# Tuning a nanobody against a bacterial PAS domain

A histidine sits in a loop of our target, a bacterial PAS domain-containing protein, and the starting nanobody gathers much of its CDR3 loop around it. Every verdict on binding here, like every structure, comes from computation rather than experiment.

Target sequence: MSGETYVNNKETLLATILDNWHKPIVFVDANHIIQYMNVPAQRHYAKWGTVVGKSIFDCHNDNSRKIIQDAYRQLKDGAEEVLFTTNEKHRVYMRGVRDSKGTLLGYIERYEPPVGK

Starting nanobody: DVQLVESGGGLVQAGGSLGLSCAASGTISRGENMGWYRQAPGKQREMVATSTSIGRTYYADSAKGRFTISRDNAKNTVYLQMNSLKPEDTAVYYCNYGELTVVGDTGNYWGQGTQVTVSS

Here is the predicted structure of the unmutated complex.
């Protein structure tokens, strides 16, 4: 196998960059279907098995669905990202992913440490 | 492990009021979501009210304007004040303690339920 580039197309390069990112990245589309998980996300969510291609609502109760739907509504209304849940370890944001025309394509999950950390 | 204990259920006449409480104990993560569901005979369990980890509240349409959820994070306790009760509010009321990610619920705990009966 040659040591030359394996990144001679843009899709492969971008996926490789995301797989080398140090944080989990999960992309969910506008129909709430999980479409992509980078390698760190695959490790982080390994106990869930194969979830790409599934609706996020299959694995959430009605309370959680309401929270997610309200956050997504705020993205549709123009917010760049929305704090939608928190715990001892993280503040968790839903961040919109938009094309160059501003169309909301879906969202990613983004983590911050608790305030004052 | 999280254990949930509901209290405050009972029999009340239509138009009356009732307060429910739910105390959570065990391995508690601060700022998780707590809420109330109910299940009437022959019906699916439905959400009634949610108090989220970020301080938001949500209500089912049937509860808006009559029910108020509140919480005391120091006691890990959630409350449901039910006013203007109707016979159709008759159900077993369940407390829920939840943890979520975008992928799914990572913790989902239920109490034993408390019966609320509203007579006409």
């Amino acid at each position: 196998m040659s040591g030359e580039t394996y990144v001679n197309n843009k899709e492969t390069l971008l996926a490789t960059i995301l797989d080398n990112w140090h944080k989990p990245i999960v992309f969910v589309d506008a129909n709430h279907i999980i479409q992509y998980m980078n390698v760190p996300a695959q490790r982080h969510y390994a106990k869930w098995g194969t979830v790409v291609g599934k609706s996020i609502f299959d694995c959430h109760n009605d309370n959680s669905r309401k929270i997610i739907q309200d956050a997504y509504r705020q993205l549709k209304d123009g917010a760049e990202e929305v704090l939608f849940t928190t715990n001892e370890k993280h503040r968790v944001y839903m961040r919109g992913v938009r094309d160059s025309k501003g169309t909301l394509l879906g969202y990613i999950e983004r983590y911050e440490p608790p305030v004052g950390k | 492990d999280v254990q949930l204990v509901e209290s405050g259920g009972g029999l009340v006449q239509a138009g009356g009021s009732l307060g429910l409480s739910c105390a959570a104990s065990g391995t508690i993560s601060r700022g998780e979501n707590m809420g109330w569901y109910r299940q009437a005979p022959g019906k699916q369990r439905e959400m009634v009210a949610t108090s989220t980890s970020i301080g938001r509240t949500y209500y089912a349409d049937s509860a808006k304007g009559r029910f108020t959820i509140s919480r005391d994070n120091a006691k890990n306790t959630v409350y449901l004040q039910m006013n203007s009760l109707k016979p159709e509010d008759t159900a077993v009321y369940y407390c829920n303690y939840g943890e979520l990610t975008v992928v799914g619920d990572t913790g989902n705990y239920w109490g034993q339920g408390t019966q609320v009966t509203v007579s006409s």

Numbering runs sequentially along each chain, without an antibody scheme, which makes that histidine the target's H60. Each candidate carries one or more swaps in the binder and is compared with the reference, the best design so far.

## G35Q

The binder's G35, in CDR1, only grazes the target's N63. Can you tell whether G35Q improves predicted affinity?

Result: No, predicted affinity drops. The candidate has no reliably modelled pose, so there are no new contacts to read. Glutamine may need room that this position lacks.

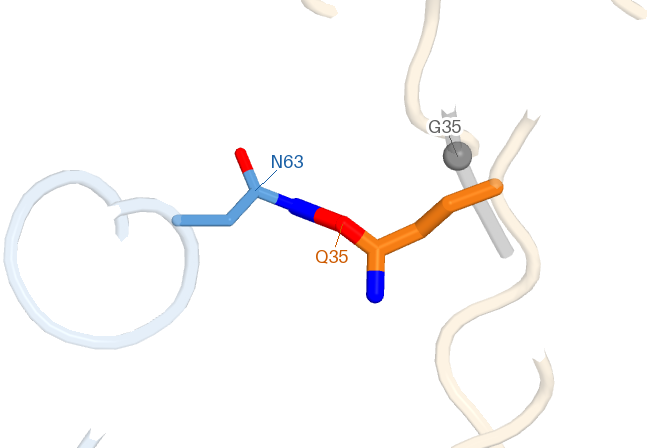
G35Q beside the target's N63, with the old side chain gray, the new one orange and target residues blue. In every panel, a dashed line is a polar contact in that particular model; the text counts only contacts that most of the models share.

## R30T, T101N and D105Y

In CDR1, R30 rests on the target's E88. In CDR3, T101 lies against the target's Y45 and makes a backbone hydrogen bond to H60, while D105 packs on H60 and hydrogen-bonds with C59, N61 and S64. Do these swaps reduce predicted affinity?

Result: Yes, they reduce it, and no dependable pose emerges. A bulky tyrosine could disrupt the aspartate's polar network, but the swaps come together and none can be singled out.

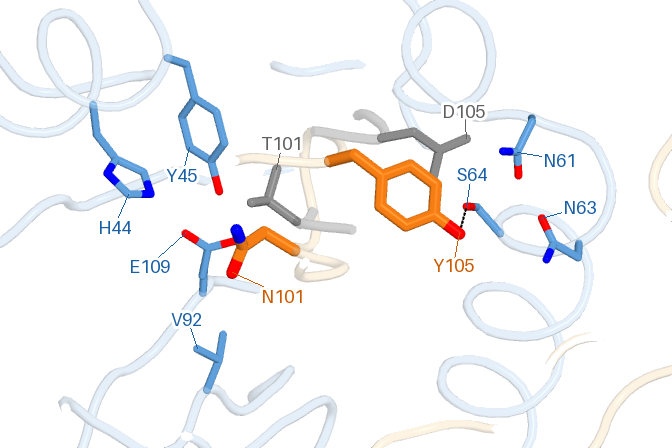
T101N and D105Y with target residues including Y45, N61, N63 and S64.

## S29T, L100W and T101V

S29 in CDR1 brushes the target's E88. L100 in CDR3 nestles among the target's H60, S64, I67, I68 and F84, and T101 meets Y45 and H60. Do these swaps leave binding intact?

Result: No, they are predicted to impair it, and the binder's placement becomes uncertain. Tryptophan may overfill the leucine's space, although either other swap could contribute.

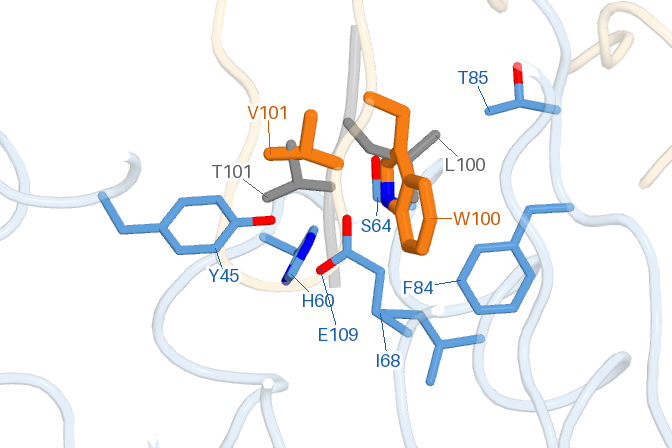
L100W and T101V with target residues including Y45, H60, I68 and F84.

## Y58W

Y58 in CDR2 lies along a target helix, covering K66, I67 and D70 and hydrogen-bonding to D70. Is Y58W worth pursuing?

Result: No, it is expected to bind worse, with no trustworthy pose. Tryptophan is broader and lacks the hydroxyl, so it probably cannot reproduce both the fit and the hydrogen bond.

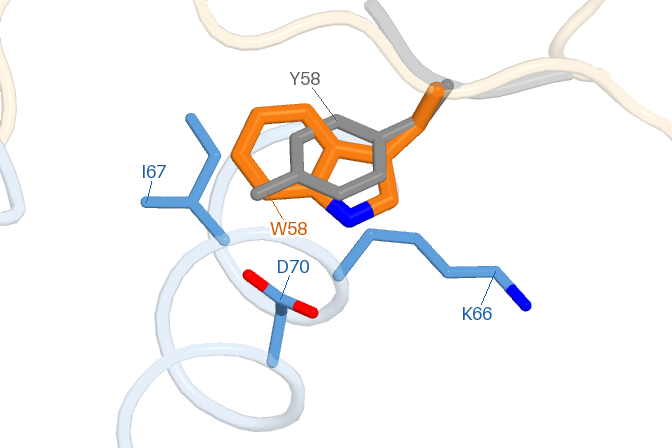
Y58W with the target's K66, I67 and D70.

## V103L

V103 in CDR3 sits in a hydrophobic patch formed by the target's V26, Y45, W48 and V51. Would you say V103L improves predicted affinity?

Result: No, predicted affinity falls, and the complex cannot be modelled with confidence. Leucine is just as suited to oily surroundings, so its longer reach or different branching is the likely trouble.

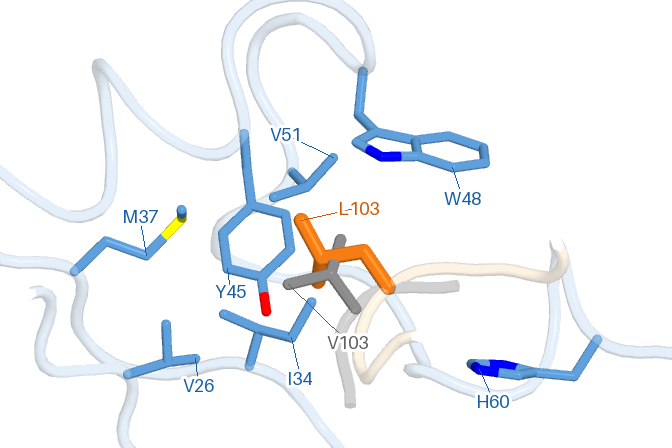
V103L with target residues including V26, Y45, W48 and V51.

## I54T

I54 in CDR2 leans on L83, T85 and T86 of a target strand. Does I54T reduce predicted affinity?

Result: No, it stays about the same. Threonine keeps L83 and T85 but lets go of T86. Elsewhere, the binder's V103 reaches the target's I34, and the binder's Y37 loses a hydrogen bond to the backbone of the target's N63. Position 54 seems not to need a fully hydrophobic side chain. The reference stands.

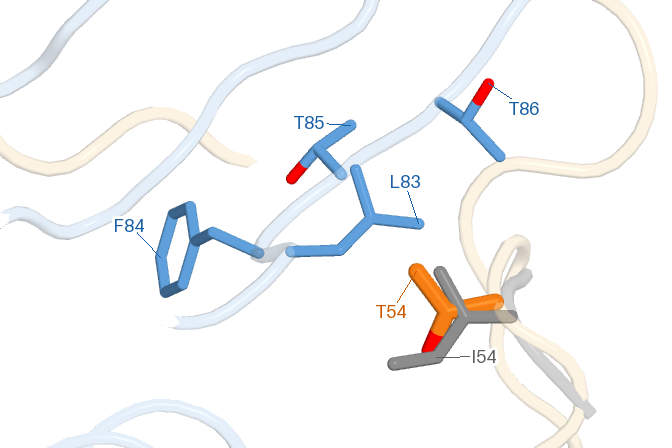
I54T with the target's L83, F84, T85 and T86.

## V102N

V102 in CDR3 packs against the target's F84 and E109, and its backbone hydrogen-bonds to E109. Does V102N leave binding intact?

Result: No, predicted binding suffers, and no convincing pose is found. Burying a polar amide beside a phenylalanine probably costs more in lost hydration than it returns.

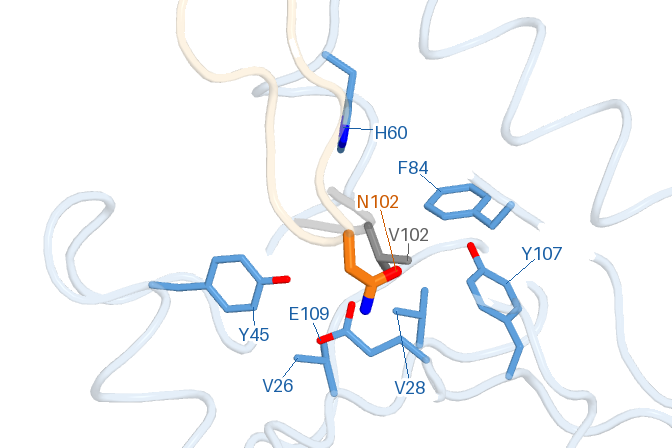
V102N with target residues including V28, F84, Y107 and E109.

## G31S, N33T and V102Q

In CDR1, G31 barely reaches the target's T86 and N33 rests on its I67. In CDR3, V102 meets the target's F84 and E109. Is this trio of swaps worth pursuing?

Result: No, it is predicted to bind worse, and its pose is unresolved. Another amide at 102 echoes V102N, but the CDR1 swaps may share the blame.

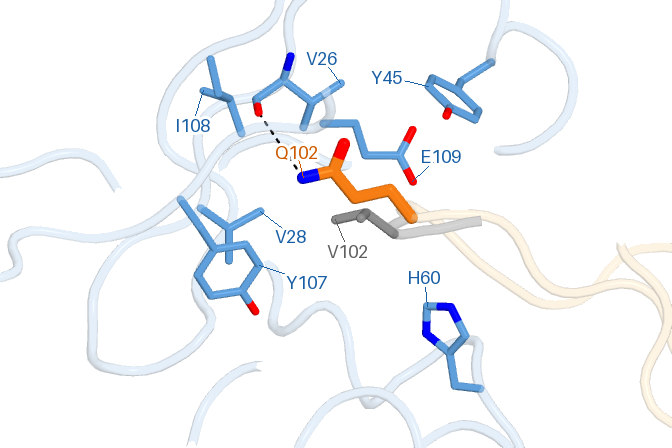
V102Q with target residues including V26, V28, Y107 and E109.

## I54V

Return to the binder's I54, on the target's L83, T85 and T86. Can you tell whether I54V improves predicted affinity?

Result: No, predicted affinity is steady. Like threonine, valine holds L83 and T85 and gives up T86, which suggests that this last contact matters little. The starting design remains the reference.

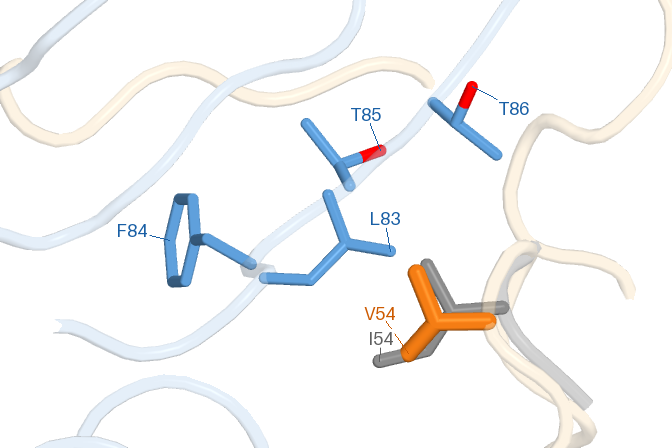
I54V with the target's L83, F84, T85 and T86.

## G104V

G104 in CDR3 makes a backbone hydrogen bond to the target's H60. Does G104V reduce predicted affinity?

Result: No, it raises it by a large margin. Valine keeps the hydrogen bond and adds packing against the target's Y45, W48 and C59, apparently filling a hydrophobic space that glycine leaves empty.

Its neighbors adjust too. The binder's T101 gains a hydrogen bond to the target's Y45, V102 reaches Y107, and V103 trades W48 for M37. The binder's T50 loses its hydrogen bond to the target's N63. This candidate becomes the reference.

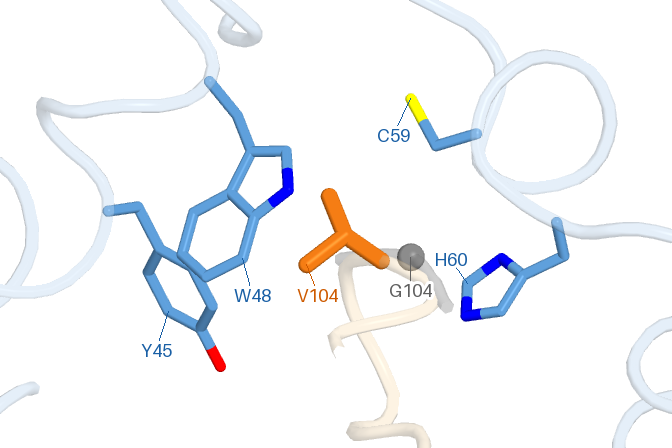
G104V with the target's Y45, W48, C59 and H60.

## V102L

The binder's V102 now touches the target's F84, M94, Y107 and E109, with a backbone hydrogen bond to E109. Does V102L leave binding intact?

Result: Yes, and it is predicted to improve it. Leucine exchanges M94 for V28, keeps the other contacts and adds a backbone hydrogen bond to the target's H60. The binder's N96 also gains a hydrogen bond to the target's N63, and L100 settles against I67 and I68. Together with the amide candidates, this suggests a pocket that prefers nonpolar side chains and has room beyond valine. V102L joins G104V in the reference.

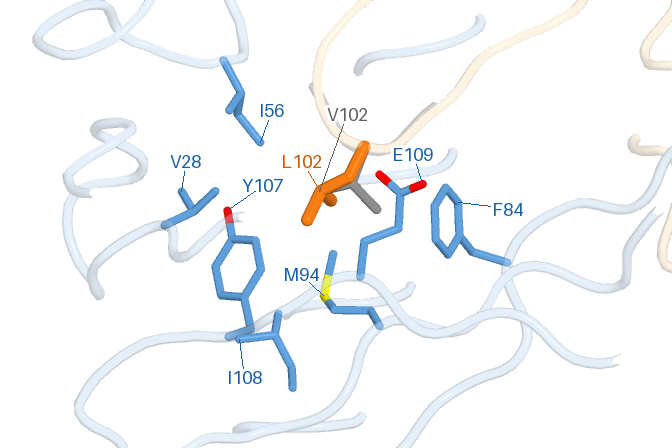
V102L with target residues including V28, F84, M94, Y107 and E109.

## L100F

L100 in CDR3 is surrounded by the target's H60, S64, I67, I68, F84 and T85. Is L100F worth pursuing?

Result: No, it is expected to bind worse. Phenylalanine touches the same residues, so the contacts alone do not explain the drop. A rigid ring may fit less comfortably, which would agree with the earlier candidate carrying tryptophan here.

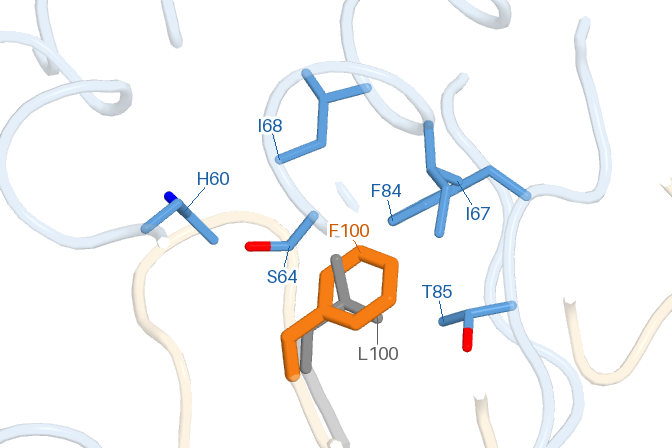
L100F with the target's H60, S64, I67, I68, F84 and T85.

## I54L

In the current reference, the binder's I54 spans the target's L83, F84, T85 and T86. Would you say I54L improves predicted affinity?

Result: No, predicted affinity holds about level. Leucine covers the same stretch, though the binder's L102 loses its backbone hydrogen bond to the target's H60. Position 54 again looks tolerant, and the reference keeps isoleucine.

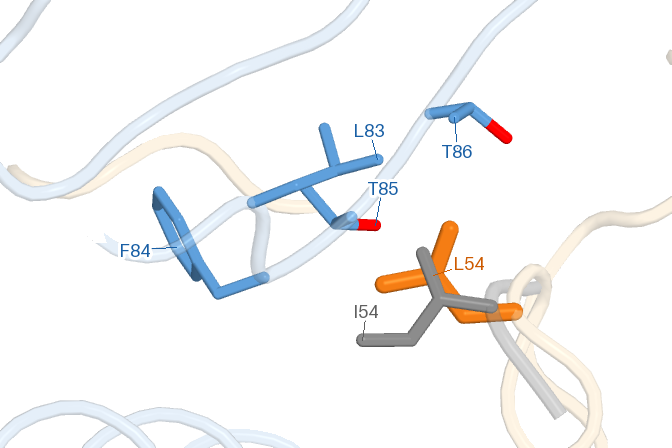
I54L with the target's L83, F84, T85 and T86.

## E32R

E32 in CDR1 rests against the target's N87. Does reversing its charge with E32R reduce predicted affinity?

Result: No, it leaves it much as it is. Arginine only skims the target's T86, while the binder's D105 gains a hydrogen bond to the target's N61 and the binder's N108 loses one. Position 32 probably lies too near the rim for charge to matter much. The reference is unchanged.

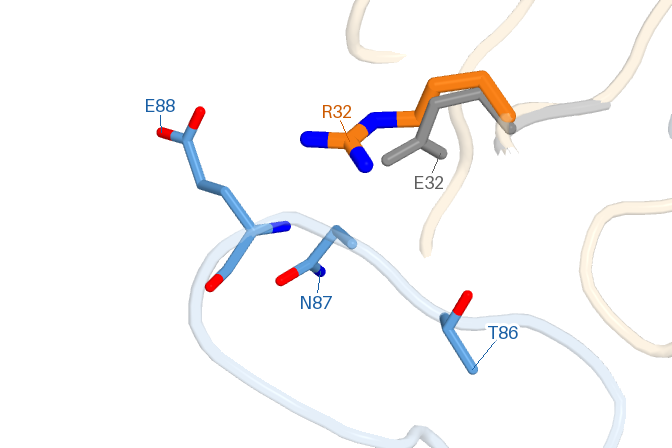
E32R with the target's T86, N87 and E88.

## R56Y

R56 in CDR2 forms a salt bridge with the target's D70. Does R56Y leave binding intact?

Result: No, it impairs predicted binding. Tyrosine makes only glancing contact with the target's D70 and Q74. The binder's D105 gains a hydrogen bond to the target's N61, but the binder's N96 loses its bond to N63. The missing charge pair is the likeliest cause, and arginine stays.

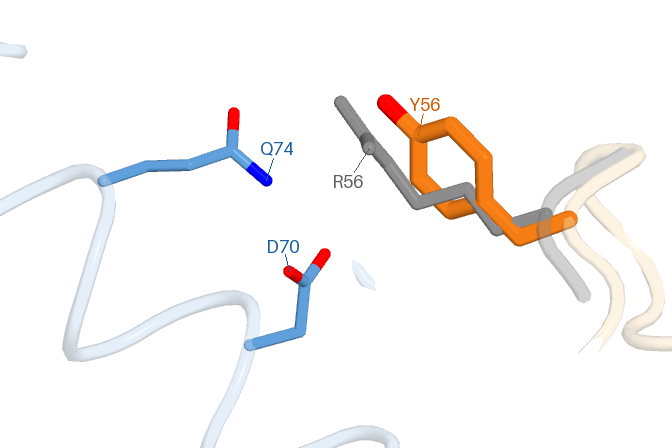
R56Y with the target's D70 and Q74.

## E32R, I54L and G98T

The binder's E32 touches the target's N87, and I54 covers L83 through T86. G98 in CDR3 has no lasting contact with the target. Is this combination worth pursuing?

Result: Yes, it is predicted to bind better. R32 makes no stable contact, L54 keeps the target's L83, F84 and T85, and T98 hydrogen-bonds to the target's N61. Since E32R and I54L each change little alone, that new bond is a plausible explanation. G98T is never tested separately, however, so the gain belongs to the combination. All three swaps are carried forward.

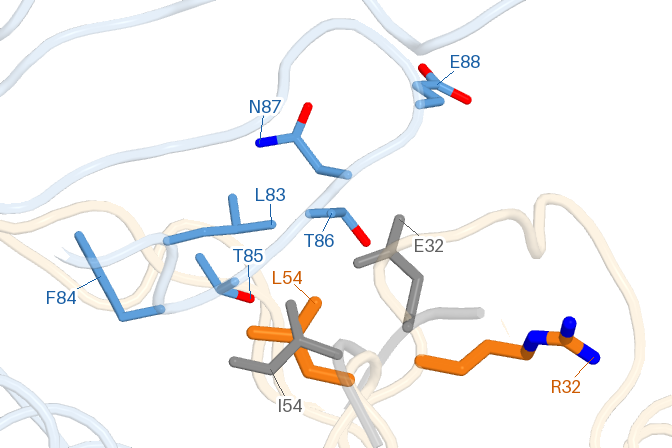
I54L and E32R with the target's L83, F84, T85, T86, N87 and E88.

## What this target wants

The best design carries E32R, I54L, G98T, V102L and G104V. It is predicted to bind far better than the start, with a confidently modelled interface.

Final nanobody: DVQLVESGGGLVQAGGSLGLSCAASGTISRGRNMGWYRQAPGKQREMVATSTSLGRTYYADSAKGRFTISRDNAKNTVYLQMNSLKPEDTAVYYCNYTELTLVVDTGNYWGQGTQVTVSS

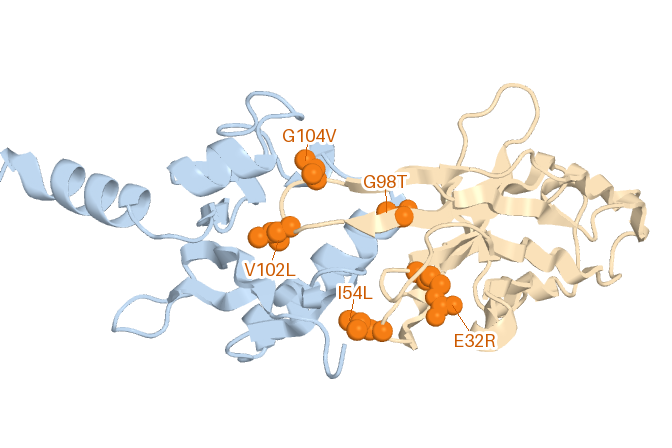
The final complex, with the target pale blue, the binder pale orange and side chains that differ from the start as orange spheres.

The predictions favor well-fitted aliphatic side chains in CDR3, around the target's H60. Valine at binder position 104, against the target's Y45 and W48, brings the largest predicted gain. Leucine suits 102, beside the target's V28, F84 and Y107, and also 100, beside its I67, I68 and F84. At 103 the preference is for valine over leucine.

Around this core, the favored design makes polar contacts. The binder's R56 and Y58 hold the target's D70, while T101 bonds to Y45, D105 to S64 and T98 to N61. The binder's Y37, T50 and N96 converge on the target's N63. Most of these polar residues are not tested individually, so their importance is less certain.

Binder positions 32 and 54 tolerate the swaps tried. The predictions argue against amides at 102, aromatic rings at 100, glutamine at 35, tryptophan at 58 and giving up the salt bridge at 56.